Target, an HPr domain-containing protein from Alphaproteobacteria: MSDTQPTGSPNAQGADGPLTRELQIVNKKGLHARASAKFVQCVERFQSQVTVTRANETVGGTSIMGLMMLAAAPGTTITVVAKGKDAAQAMDAIAALVSGRFGEEE
Starting binder, a nanobody, numbered sequentially along the chain: QVQLVESGGGLVQPGGSLRLSCAASRSLSDFILMGWYRQAPGKERESVASHFKNFPPYYADSVKGRFTISRDNAKNTVYLQMNSLKPEDTAVYYCTTIDKKTLEFSWGQGTQVTVSS

Computed backbone of the complex, before any changes:
Amino acid sequence: MSDTQPTGSPNAQGADGPLTRELQIVNKKGLHARASAKFVQCVERFQSQVTVTRANETVGGTSIMGLMMLAAAPGTTITVVAKGKDAAQAMDAIAALVSGRFGEEE
Amino acid sequence: QVQLVESGGGLVQPGGSLRLSCAASRSLSDFILMGWYRQAPGKERESVASHFKNFPPYYADSVKGRFTISRDNAKNTVYLQMNSLKPEDTAVYYCTTIDKKTLEFSWGQGTQVTVSS
Repeated sequence: MSDTQPTGSPNAQGADGPLTRELQIVNKKGLHARASAKFVQCVERFQSQVTVTRANETVGGTSIMGLMMLAAAPGTTITVVAKGKDAAQAMDAIAALVSGRFGEEE
Repeated sequence: QVQLVESGGGLVQPGGSLRLSCAASRSLSDFILMGWYRQAPGKERESVASHFKNFPPYYADSVKGRFTISRDNAKNTVYLQMNSLKPEDTAVYYCTTIDKKTLEFSWGQGTQVTVSS
């Protein structure tokens, strides 16, 4: 019955396992109020739990206030962790949003 | 919205190469992400490679150095060059895009890649 422990280490990052990416902030205003709101709106479309870390401070990916308080300026890196059945899609959507400067022209 | 049509899958021996193609029904400039996912039997879909506007391409650790994502804007086509294929690369490969304005995913129908000795 327990066919889950035959040989070798199972991949700890199964379908639901935490995925981690480091994303560079590239919009001129950084993770300010509007960008933080867009970040939250993006995350809320998925069924995965998301956290964001900068400078050893970790906040929930659905907390606009928390994201703003990270004060992530352009050129800095945030660490995003996603866990859940759609974590890969959530992570790609977050990466796409950040890479697209949160829809800002600069 | 957008139609994505994959091609180029098939049966190949370990160590072989395949090139997957994904033809989009719209300009590639409409998308903030163009990428490839795969799903092996009994497993969840996983991201394999992604092309972003302002970031370097993303590759899963399991394919780094072996797979290369590229695109041809004139043909509205995204490619995945897969070299040094291994049996663990056996999966259905899906083309995906994220719309620049809506941030919605679109998915192709998938193409089977089988690596068997």

Every structure and every statement about binding here is a computed prediction, not a laboratory measurement.

## Mutant 1: Ile32Trp + Phe55Ser

What the Ile32Trp + Phe55Ser mutant is predicted to do to binding, relative to the baseline, is reduce it. Ile32, in CDR1, packs against the target's Ala96 and Gly100. Trp32 keeps those contacts and adds the target's Leu97 and Gly103. Phe55, in CDR2, covers the target's Val26, Val98 and Ser99, whereas Ser55 only grazes Ser99. The binder also shifts. A likely reason is that small, polar serine cannot replace the apolar surface of phenylalanine, though the pairing leaves tryptophan's share unknown. The starting design remains the baseline.

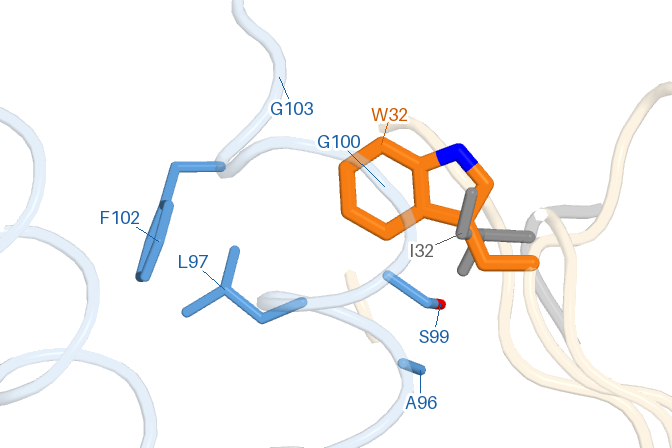
Ile32Trp, with the old side chain in gray, the new one in orange and target residues including Ala96, Leu97, Gly100 and Gly103 in blue. In every panel, a dashed line is a polar contact in that particular model; the text counts only contacts that most of the models share.

## Mutant 2: Tyr58Phe + Phe105Val

The predicted outcome of Tyr58Phe + Phe105Val for engagement of the target is a large loss. In the baseline, CDR2 residue Tyr58 lies against the target's Arg21, and CDR3 residue Phe105 packs on the target's Phe46 and Gln89. The mutant has no reliable modelled pose, so its new contacts cannot be read. Tyr58Phe removes only a hydroxyl, while Phe105Val removes an aromatic ring; either change could matter. The baseline is unchanged.

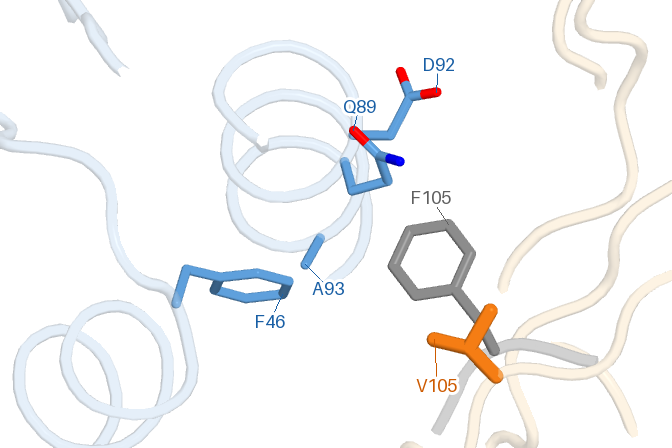
Phe105Val laid onto the earlier design's pose, with target residues Phe46, Gln89, Asp92 and Ala93.

## Mutant 3: Tyr58Gln + Leu103Gly

Introducing Tyr58Gln + Leu103Gly into the nanobody is predicted to lower its affinity for the target severely. Tyr58 packs on the target's Arg21; Leu103, in CDR3, forms a hydrogen bond through its backbone to the target's Arg45. Again the model finds no trustworthy pose. Glutamine lacks tyrosine's ring, and glycine has no side chain and makes the loop more flexible, so both substitutions are plausible contributors. Neither is kept.

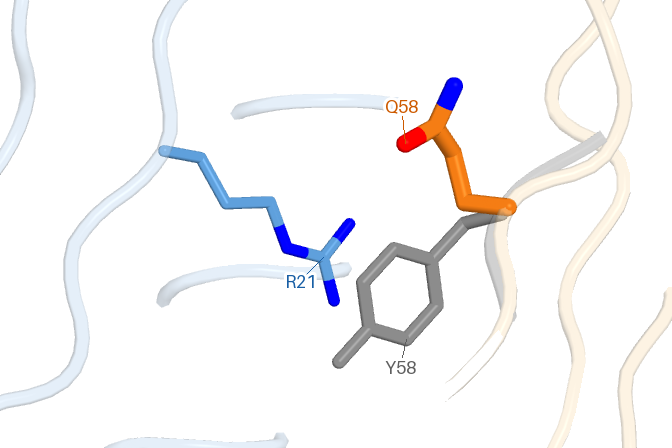
Tyr58Gln laid onto the earlier design's pose, beside the target's Arg21.

## Mutant 4: Ile32Val + Lys100Gln

What the Ile32Val + Lys100Gln mutant is predicted to do to binding, relative to the baseline, is improve it. Val32 still packs on the target's Ala96 but gives up Gly100. Position 100, in CDR3, has no steady target contact before or after. Elsewhere, Phe55 gains the target's Gln24, while the binder's Glu44 comes near the target's Asp16, a pair of like charges. These mixed changes don't clearly explain the gain, nor show which substitution brings it. Both are carried forward, and this mutant becomes the baseline.

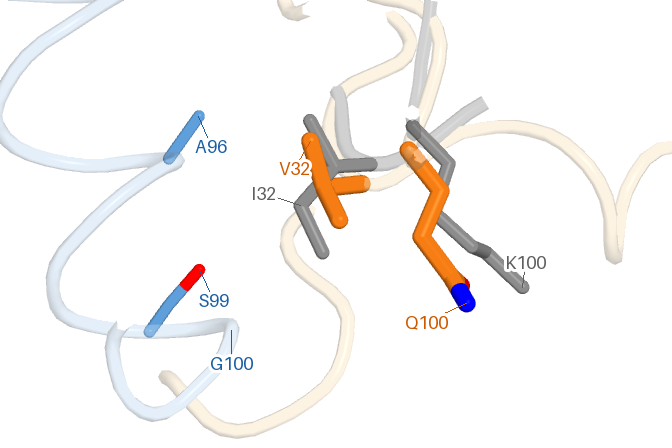
Ile32Val and Lys100Gln, with target residues Ala96, Ser99 and Gly100.

## Mutant 5: Phe55Gly + Thr102Phe

The predicted outcome of Phe55Gly + Thr102Phe for engagement of the target is a loss. Phe55 now packs against the target's Leu23, Gln24, Val26, Ala95, Val98 and Ser99; Gly55 keeps none of these steadily. In CDR3, residue 102 only brushes the target's Arg45, as threonine or as phenylalanine. Binder Leu33 also loses its packing on the target's Ala96, while Ile98 gains Asp92. The emptied space at position 55 is the likeliest reason, since glycine has no side chain to fill it. The baseline stands.

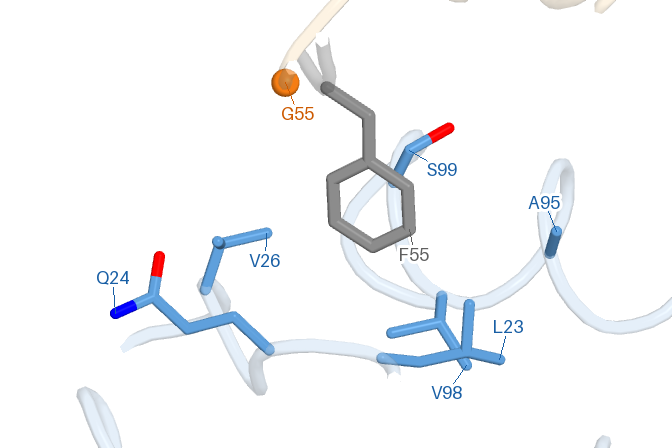
Phe55Gly, with target residues Leu23, Gln24, Val26, Ala95, Val98 and Ser99.

## Mutant 6: Phe55Tyr + Phe105Met

Introducing Phe55Tyr + Phe105Met into the nanobody is predicted to lower its affinity for the target by a large margin. Phe55 sits among largely apolar target side chains, and Phe105 packs on the target's Phe46, Gln89 and Ala93. With no dependable pose for the mutant, the fate of these contacts is unknown. Tyrosine keeps the ring at 55 but adds a polar hydroxyl; methionine stays apolar at 105 but loses the ring. Either could hurt, and the test doesn't separate them. The baseline keeps both phenylalanines.

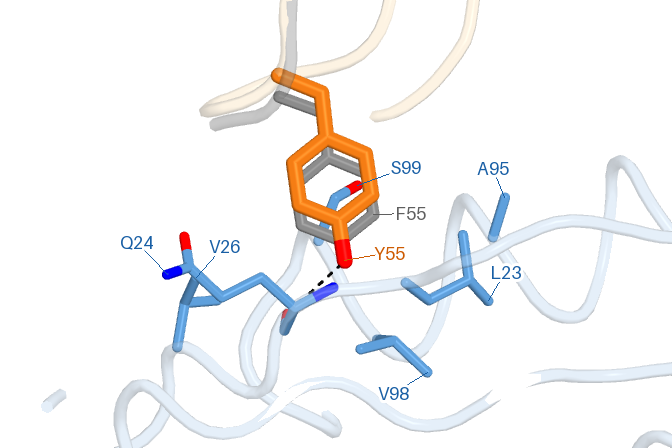
Phe55Tyr, with target residues Leu23, Gln24, Val26, Ala95, Val98 and Ser99.

## Mutant 7: Ile98Leu + Phe105Lys

What the Ile98Leu + Phe105Lys mutant is predicted to do to binding, relative to the baseline, is reduce it greatly. Ile98, in CDR3, packs on the target's Ala93 and Ala96, close to where Phe105 meets Ala93. The mutant yields no settled pose. Ile98Leu is a mild change of shape, whereas Phe105Lys swaps an aromatic ring for a flexible, charged chain, a poor match for the target's Phe46. That makes lysine the likelier culprit, though not a proven one. Neither substitution is retained.

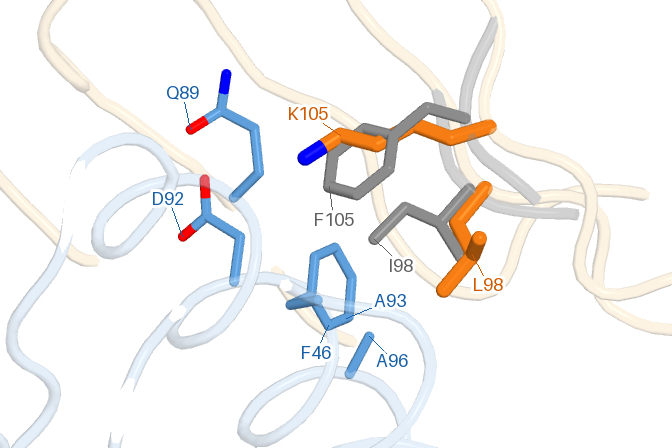
Phe105Lys and Ile98Leu laid onto the earlier design's pose, with target residues Phe46, Gln89, Asp92, Ala93 and Ala96.

## Mutant 8: Tyr58Asn + Glu104Asp

The predicted outcome of Tyr58Asn + Glu104Asp for engagement of the target is a large loss. Tyr58 rests on the target's Arg21, while Glu104, in CDR3, makes only slight contact with the target's Arg45. Here too the modelled pose is unreliable. Asparagine is polar but much smaller than tyrosine and has no ring to lay against Arg21; aspartate keeps glutamate's charge on a shorter chain. The larger chemical change is at 58. The baseline is untouched.

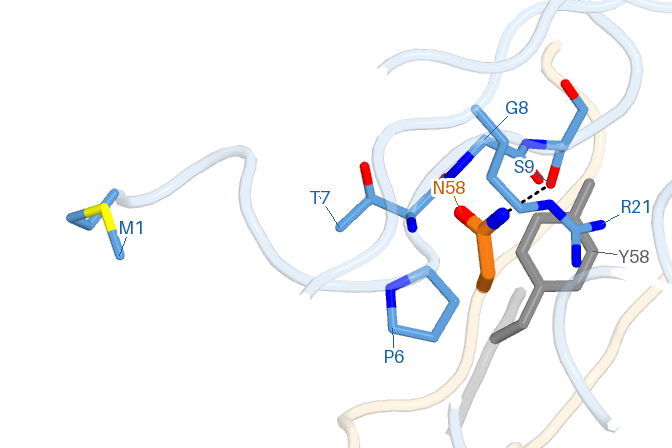
Tyr58Asn, with target residues Met1, Pro6, Thr7, Gly8, Ser9 and Arg21.

## Mutant 9: Asn54Gly + Tyr58Lys

Introducing Asn54Gly + Tyr58Lys into the nanobody is predicted to lower its affinity for the target drastically. The side chain of Asn54, in CDR2, hydrogen-bonds to the backbone of the target's Ser99, which glycine cannot do. Lys58 would bring a positive charge towards the target's Arg21, also positive. Both changes look unfavorable, but the pose is too uncertain to confirm either effect. Asn54 and Tyr58 stay in the baseline.

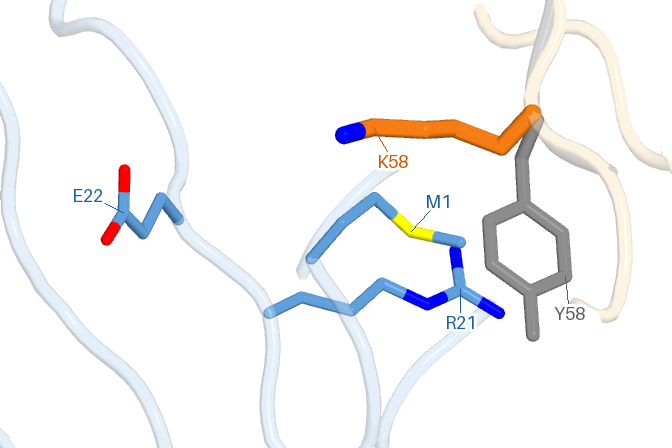
Tyr58Lys laid onto the earlier design's pose, with target residues Met1, Arg21 and Glu22.

## Mutant 10: Tyr58Gln + Ile98Tyr

What the Tyr58Gln + Ile98Tyr mutant is predicted to do to binding, relative to the baseline, is reduce it. Gln58 scarcely meets the target's Arg21, while Tyr98 still packs on the target's Ala93 and Ala96. The binder shifts: Ser50 gains a hydrogen bond to the target's Asp92, but framework Tyr37 loses its hydrogen bond to the backbone of Ala88 and its packing on Asp92. The weakened contacts at 58 and 37 may together outweigh the gains. The baseline does not change.

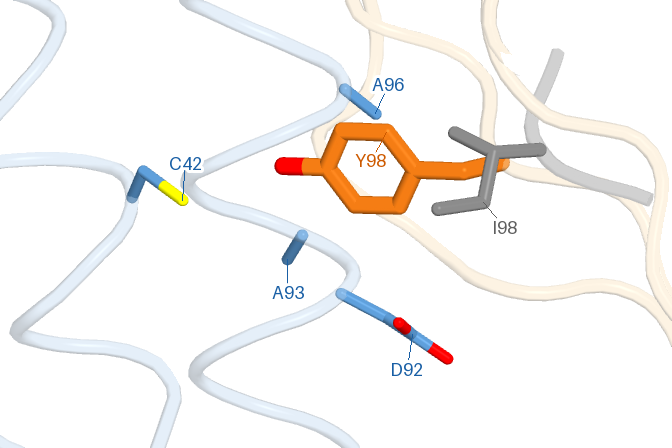
Ile98Tyr, with target residues Cys42, Asp92, Ala93 and Ala96.

## Mutant 11: Tyr58Ser + Phe105Lys

The predicted outcome of Tyr58Ser + Phe105Lys for engagement of the target is a large loss. Two aromatic residues go at once: Tyr58 from the target's Arg21, and Phe105 from the target's Phe46, Gln89 and Ala93. No firm pose emerges. Serine is too small to cover what tyrosine covers, and lysine is charged where the baseline has an apolar ring, so both probably cost something. The baseline carries on as before.

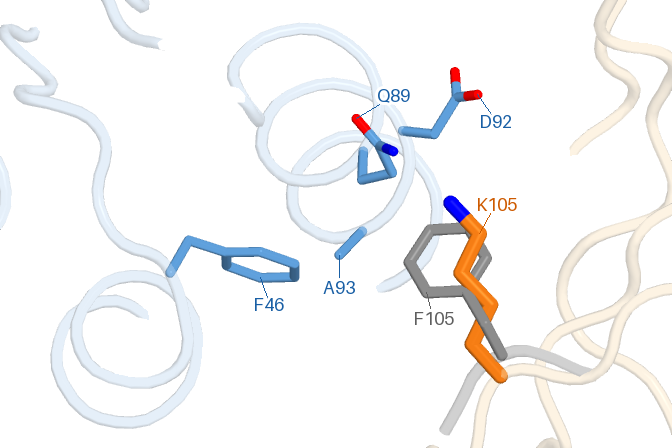
Phe105Lys laid onto the earlier design's pose, with target residues Phe46, Gln89, Asp92 and Ala93.

## Mutant 12: Phe52Leu + Leu103Lys

Introducing Phe52Leu + Leu103Lys into the nanobody is predicted to lower its affinity for the target heavily. Phe52, in CDR2, normally packs on the target's Ala95, Ala96 and Ser99. In the mutant the binder sits differently, and Leu52 touches the target's Cys42, Arg45, Phe46 and Ala93 instead. Lys103 hydrogen-bonds to the backbone of the target's Glu44 and packs on Arg45 and Gln47, with a backbone hydrogen bond to Gln47. Lysine beside Arg45 places like charges together, one possible reason for the loss. Both substitutions are dropped.

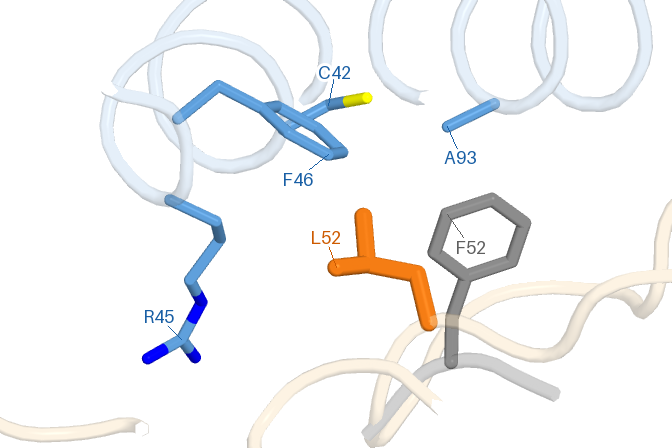
Phe52Leu, with the old binder laid onto the new pose and target residues Cys42, Arg45, Phe46 and Ala93.

## Mutant 13: Ser50Ala + Phe105Leu

What the Ser50Ala + Phe105Leu mutant is predicted to do to binding, relative to the baseline, is reduce it greatly. Ser50, in CDR2, has only a light touch on the target's Asp92, but Phe105 packs on three target residues: Phe46, Gln89 and Ala93. Leucine is apolar yet not aromatic, so the missing ring is the likelier problem. Without a credible pose, that stays an inference. Phe105 remains in the baseline.

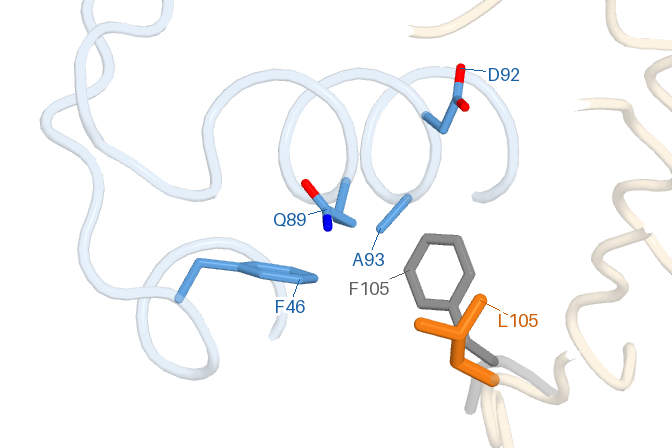
Phe105Leu laid onto the earlier design's pose, with target residues Phe46, Gln89, Asp92 and Ala93.

## Mutant 14: Tyr58Leu + Leu103Ile

The predicted outcome of Tyr58Leu + Leu103Ile for engagement of the target is a large loss. Locally, little seems wrong: Leu58 still packs on the target's Arg21, and Ile103 keeps the backbone hydrogen bond to Arg45 and the packing on Leu97, adding Ala93. Farther off, binder Leu33 loses the target's Ala96 and Phe52 loses Ser99. These contacts don't account for so large a drop. The baseline holds.

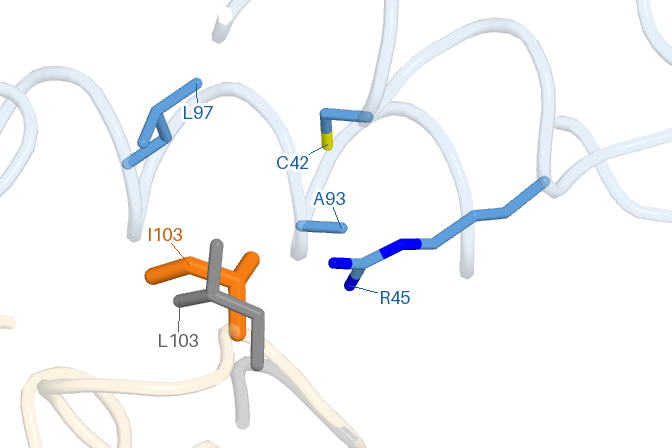
Leu103Ile, with target residues Cys42, Arg45, Ala93 and Leu97.

## Mutant 15: Val32Ala + Leu103Phe

Introducing Val32Ala + Leu103Phe into the nanobody is predicted to raise its affinity for the target. Ala32 barely reaches the target's Ala96. Phe103 keeps the backbone hydrogen bond to Arg45 and the packing on Leu97, and its larger apolar side chain also covers Ala96. Ile98 lets go of Ala96, and Glu44 is no longer near the like-charged Asp16. The added apolar contact at 103 may help, but the substitutions were not tested apart. Both are carried forward into the new baseline.

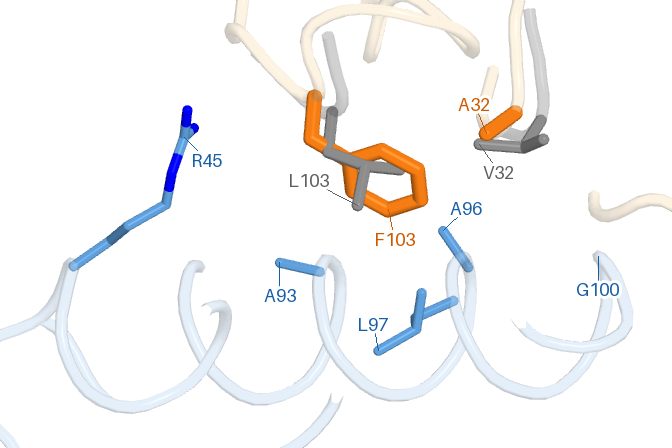
Leu103Phe and Val32Ala, with target residues Arg45, Ala93, Ala96, Leu97 and Gly100.

## Mutant 16: Phe55Leu + Tyr58Phe

What the Phe55Leu + Tyr58Phe mutant is predicted to do to binding, relative to the baseline, is reduce it. Phe55 packs on the target's Leu23, Gln24, Val26, Val98 and Ser99; Leu55 holds only Ser99. Phe58 hardly contacts the target's Arg21, and the binder shifts. New packing by Tyr37, Asn54 and Ile98 does not compensate. Leucine is apolar but smaller than phenylalanine, which fits the shrunken contact at 55. The baseline is kept.

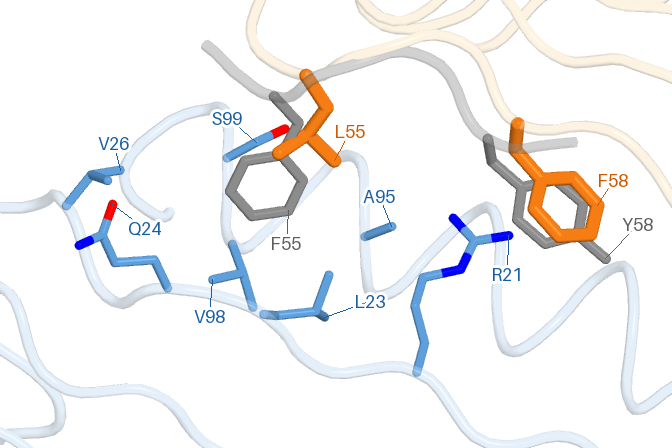
Phe55Leu and Tyr58Phe, with target residues Arg21, Leu23, Gln24, Val26, Ala95, Val98 and Ser99.

## Mutant 17: Asn54Thr + Phe105Gly

The predicted outcome of Asn54Thr + Phe105Gly for engagement of the target is a large loss. Asn54 hydrogen-bonds to the backbone of the target's Ser99. Threonine is also polar but has a different shape, so it may not restore that bond. Gly105 removes the whole side chain that packs on the target's Phe46, Gln89 and Ala93, probably the heavier blow. The pose is not reliable enough to check. Neither substitution is kept.

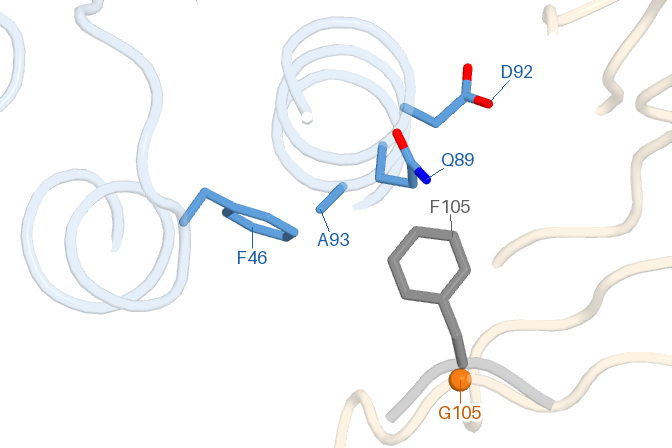
Phe105Gly laid onto the earlier design's pose, with target residues Phe46, Gln89, Asp92 and Ala93.

## Mutant 18: Ser50Met + Tyr58Glu

Introducing Ser50Met + Tyr58Glu into the nanobody is predicted to lower its affinity for the target sharply. Yet Glu58 forms a salt bridge with the target's Arg21, and Met50 packs on the target's Asp92. The cost appears elsewhere: as the binder shifts, Asn54 loses its hydrogen bond to the backbone of Ser99, Leu33 loses Asp92 and Phe55 loses Leu23. An attractive charge pair evidently doesn't make up for these losses in the model. Ser50 and Tyr58 stay.

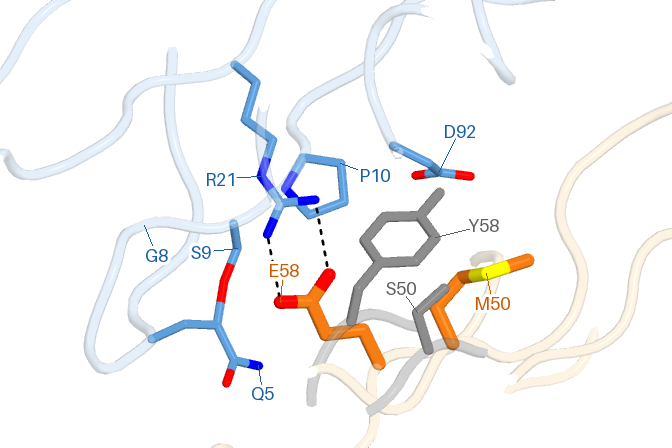
Tyr58Glu and Ser50Met, with target residues Gln5, Gly8, Ser9, Pro10, Arg21 and Asp92.

## Mutant 19: Phe103Leu + Glu104Asp

What the Phe103Leu + Glu104Asp mutant is predicted to do to binding, relative to the baseline, is essentially nothing. Leu103 keeps the backbone hydrogen bond to the target's Arg45 and the packing on Leu97, trading Ala96 for Cys42. Asp104 forms a salt bridge with Arg45, and Ala32 and Ile98 now pack on Ala96. Gains and losses may roughly cancel. The baseline is not replaced.

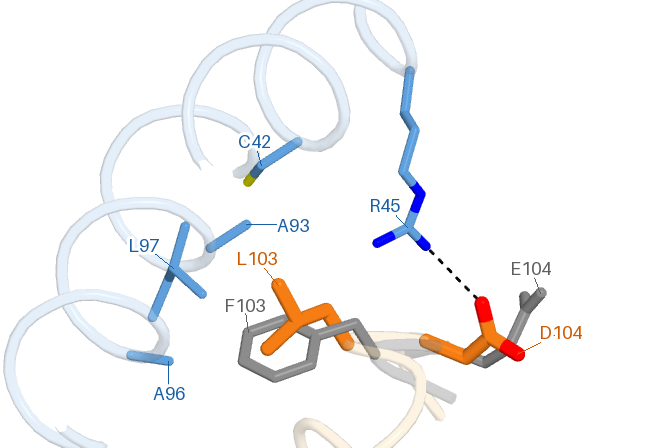
Phe103Leu and Glu104Asp, with target residues Cys42, Arg45, Ala93, Ala96 and Leu97.

## The best design and what this target wants

The best design overall is mutant 15, predicted to bind better than the starting nanobody, from which it differs by Ile32Ala, Lys100Gln and Leu103Phe.

Best design: QVQLVESGGGLVQPGGSLRLSCAASRSLSDFALMGWYRQAPGKERESVASHFKNFPPYYADSVKGRFTISRDNAKNTVYLQMNSLKPEDTAVYYCTTIDQKTFEFSWGQGTQVTVSS

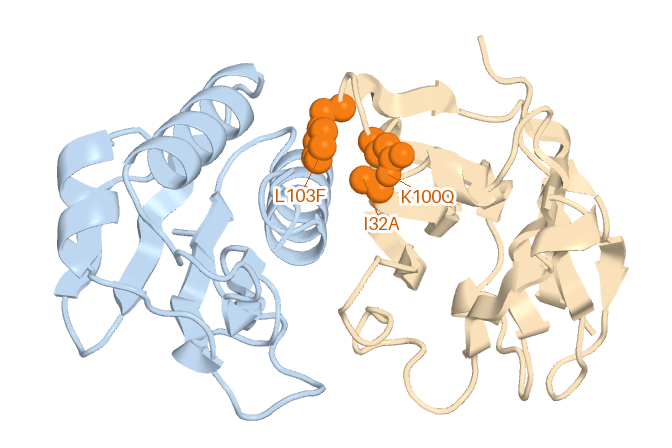
The whole final complex, with the target in pale blue, the binder in pale orange and the side chains that differ from the start as orange spheres.

The predictions favor aromatic residues at several binder positions. Phe105 belongs against the target's Phe46, Gln89 and Ala93: valine, methionine, leucine, lysine and glycine all come with large losses. Phe55 suits the largely apolar patch around the target's Leu23, Val26 and Val98; serine, glycine, leucine and even tyrosine accompany losses. Tyr58 should stay over the target's Arg21, since neither a bare ring, an apolar chain, a small polar group nor either charge does as well. Every one of these substitutions was tested with a partner, so the patterns are stronger than any single result.

Asn54 is best kept for its hydrogen bond to the backbone of the target's Ser99; glycine and threonine both appear in poor mutants. Position 103 favors a sizeable apolar side chain near the target's Leu97. Phenylalanine and leucine both serve, while glycine, lysine and isoleucine appear in much weaker mutants, isoleucine's case being clouded by Tyr58Leu. At position 32, small residues appear in both improved mutants and bulky tryptophan in a weaker one, though no test isolates the effect.

Phe52 and Ile98 have no successful replacement so far, on thinner evidence. Leu33, Tyr37 and Ser47 were never changed, but they hold the target's Asp92 in the final model, so keeping them is the cautious choice. Above all, the predictions advise against trading the aromatic contacts for small or charged side chains, even where a new salt bridge looks appealing.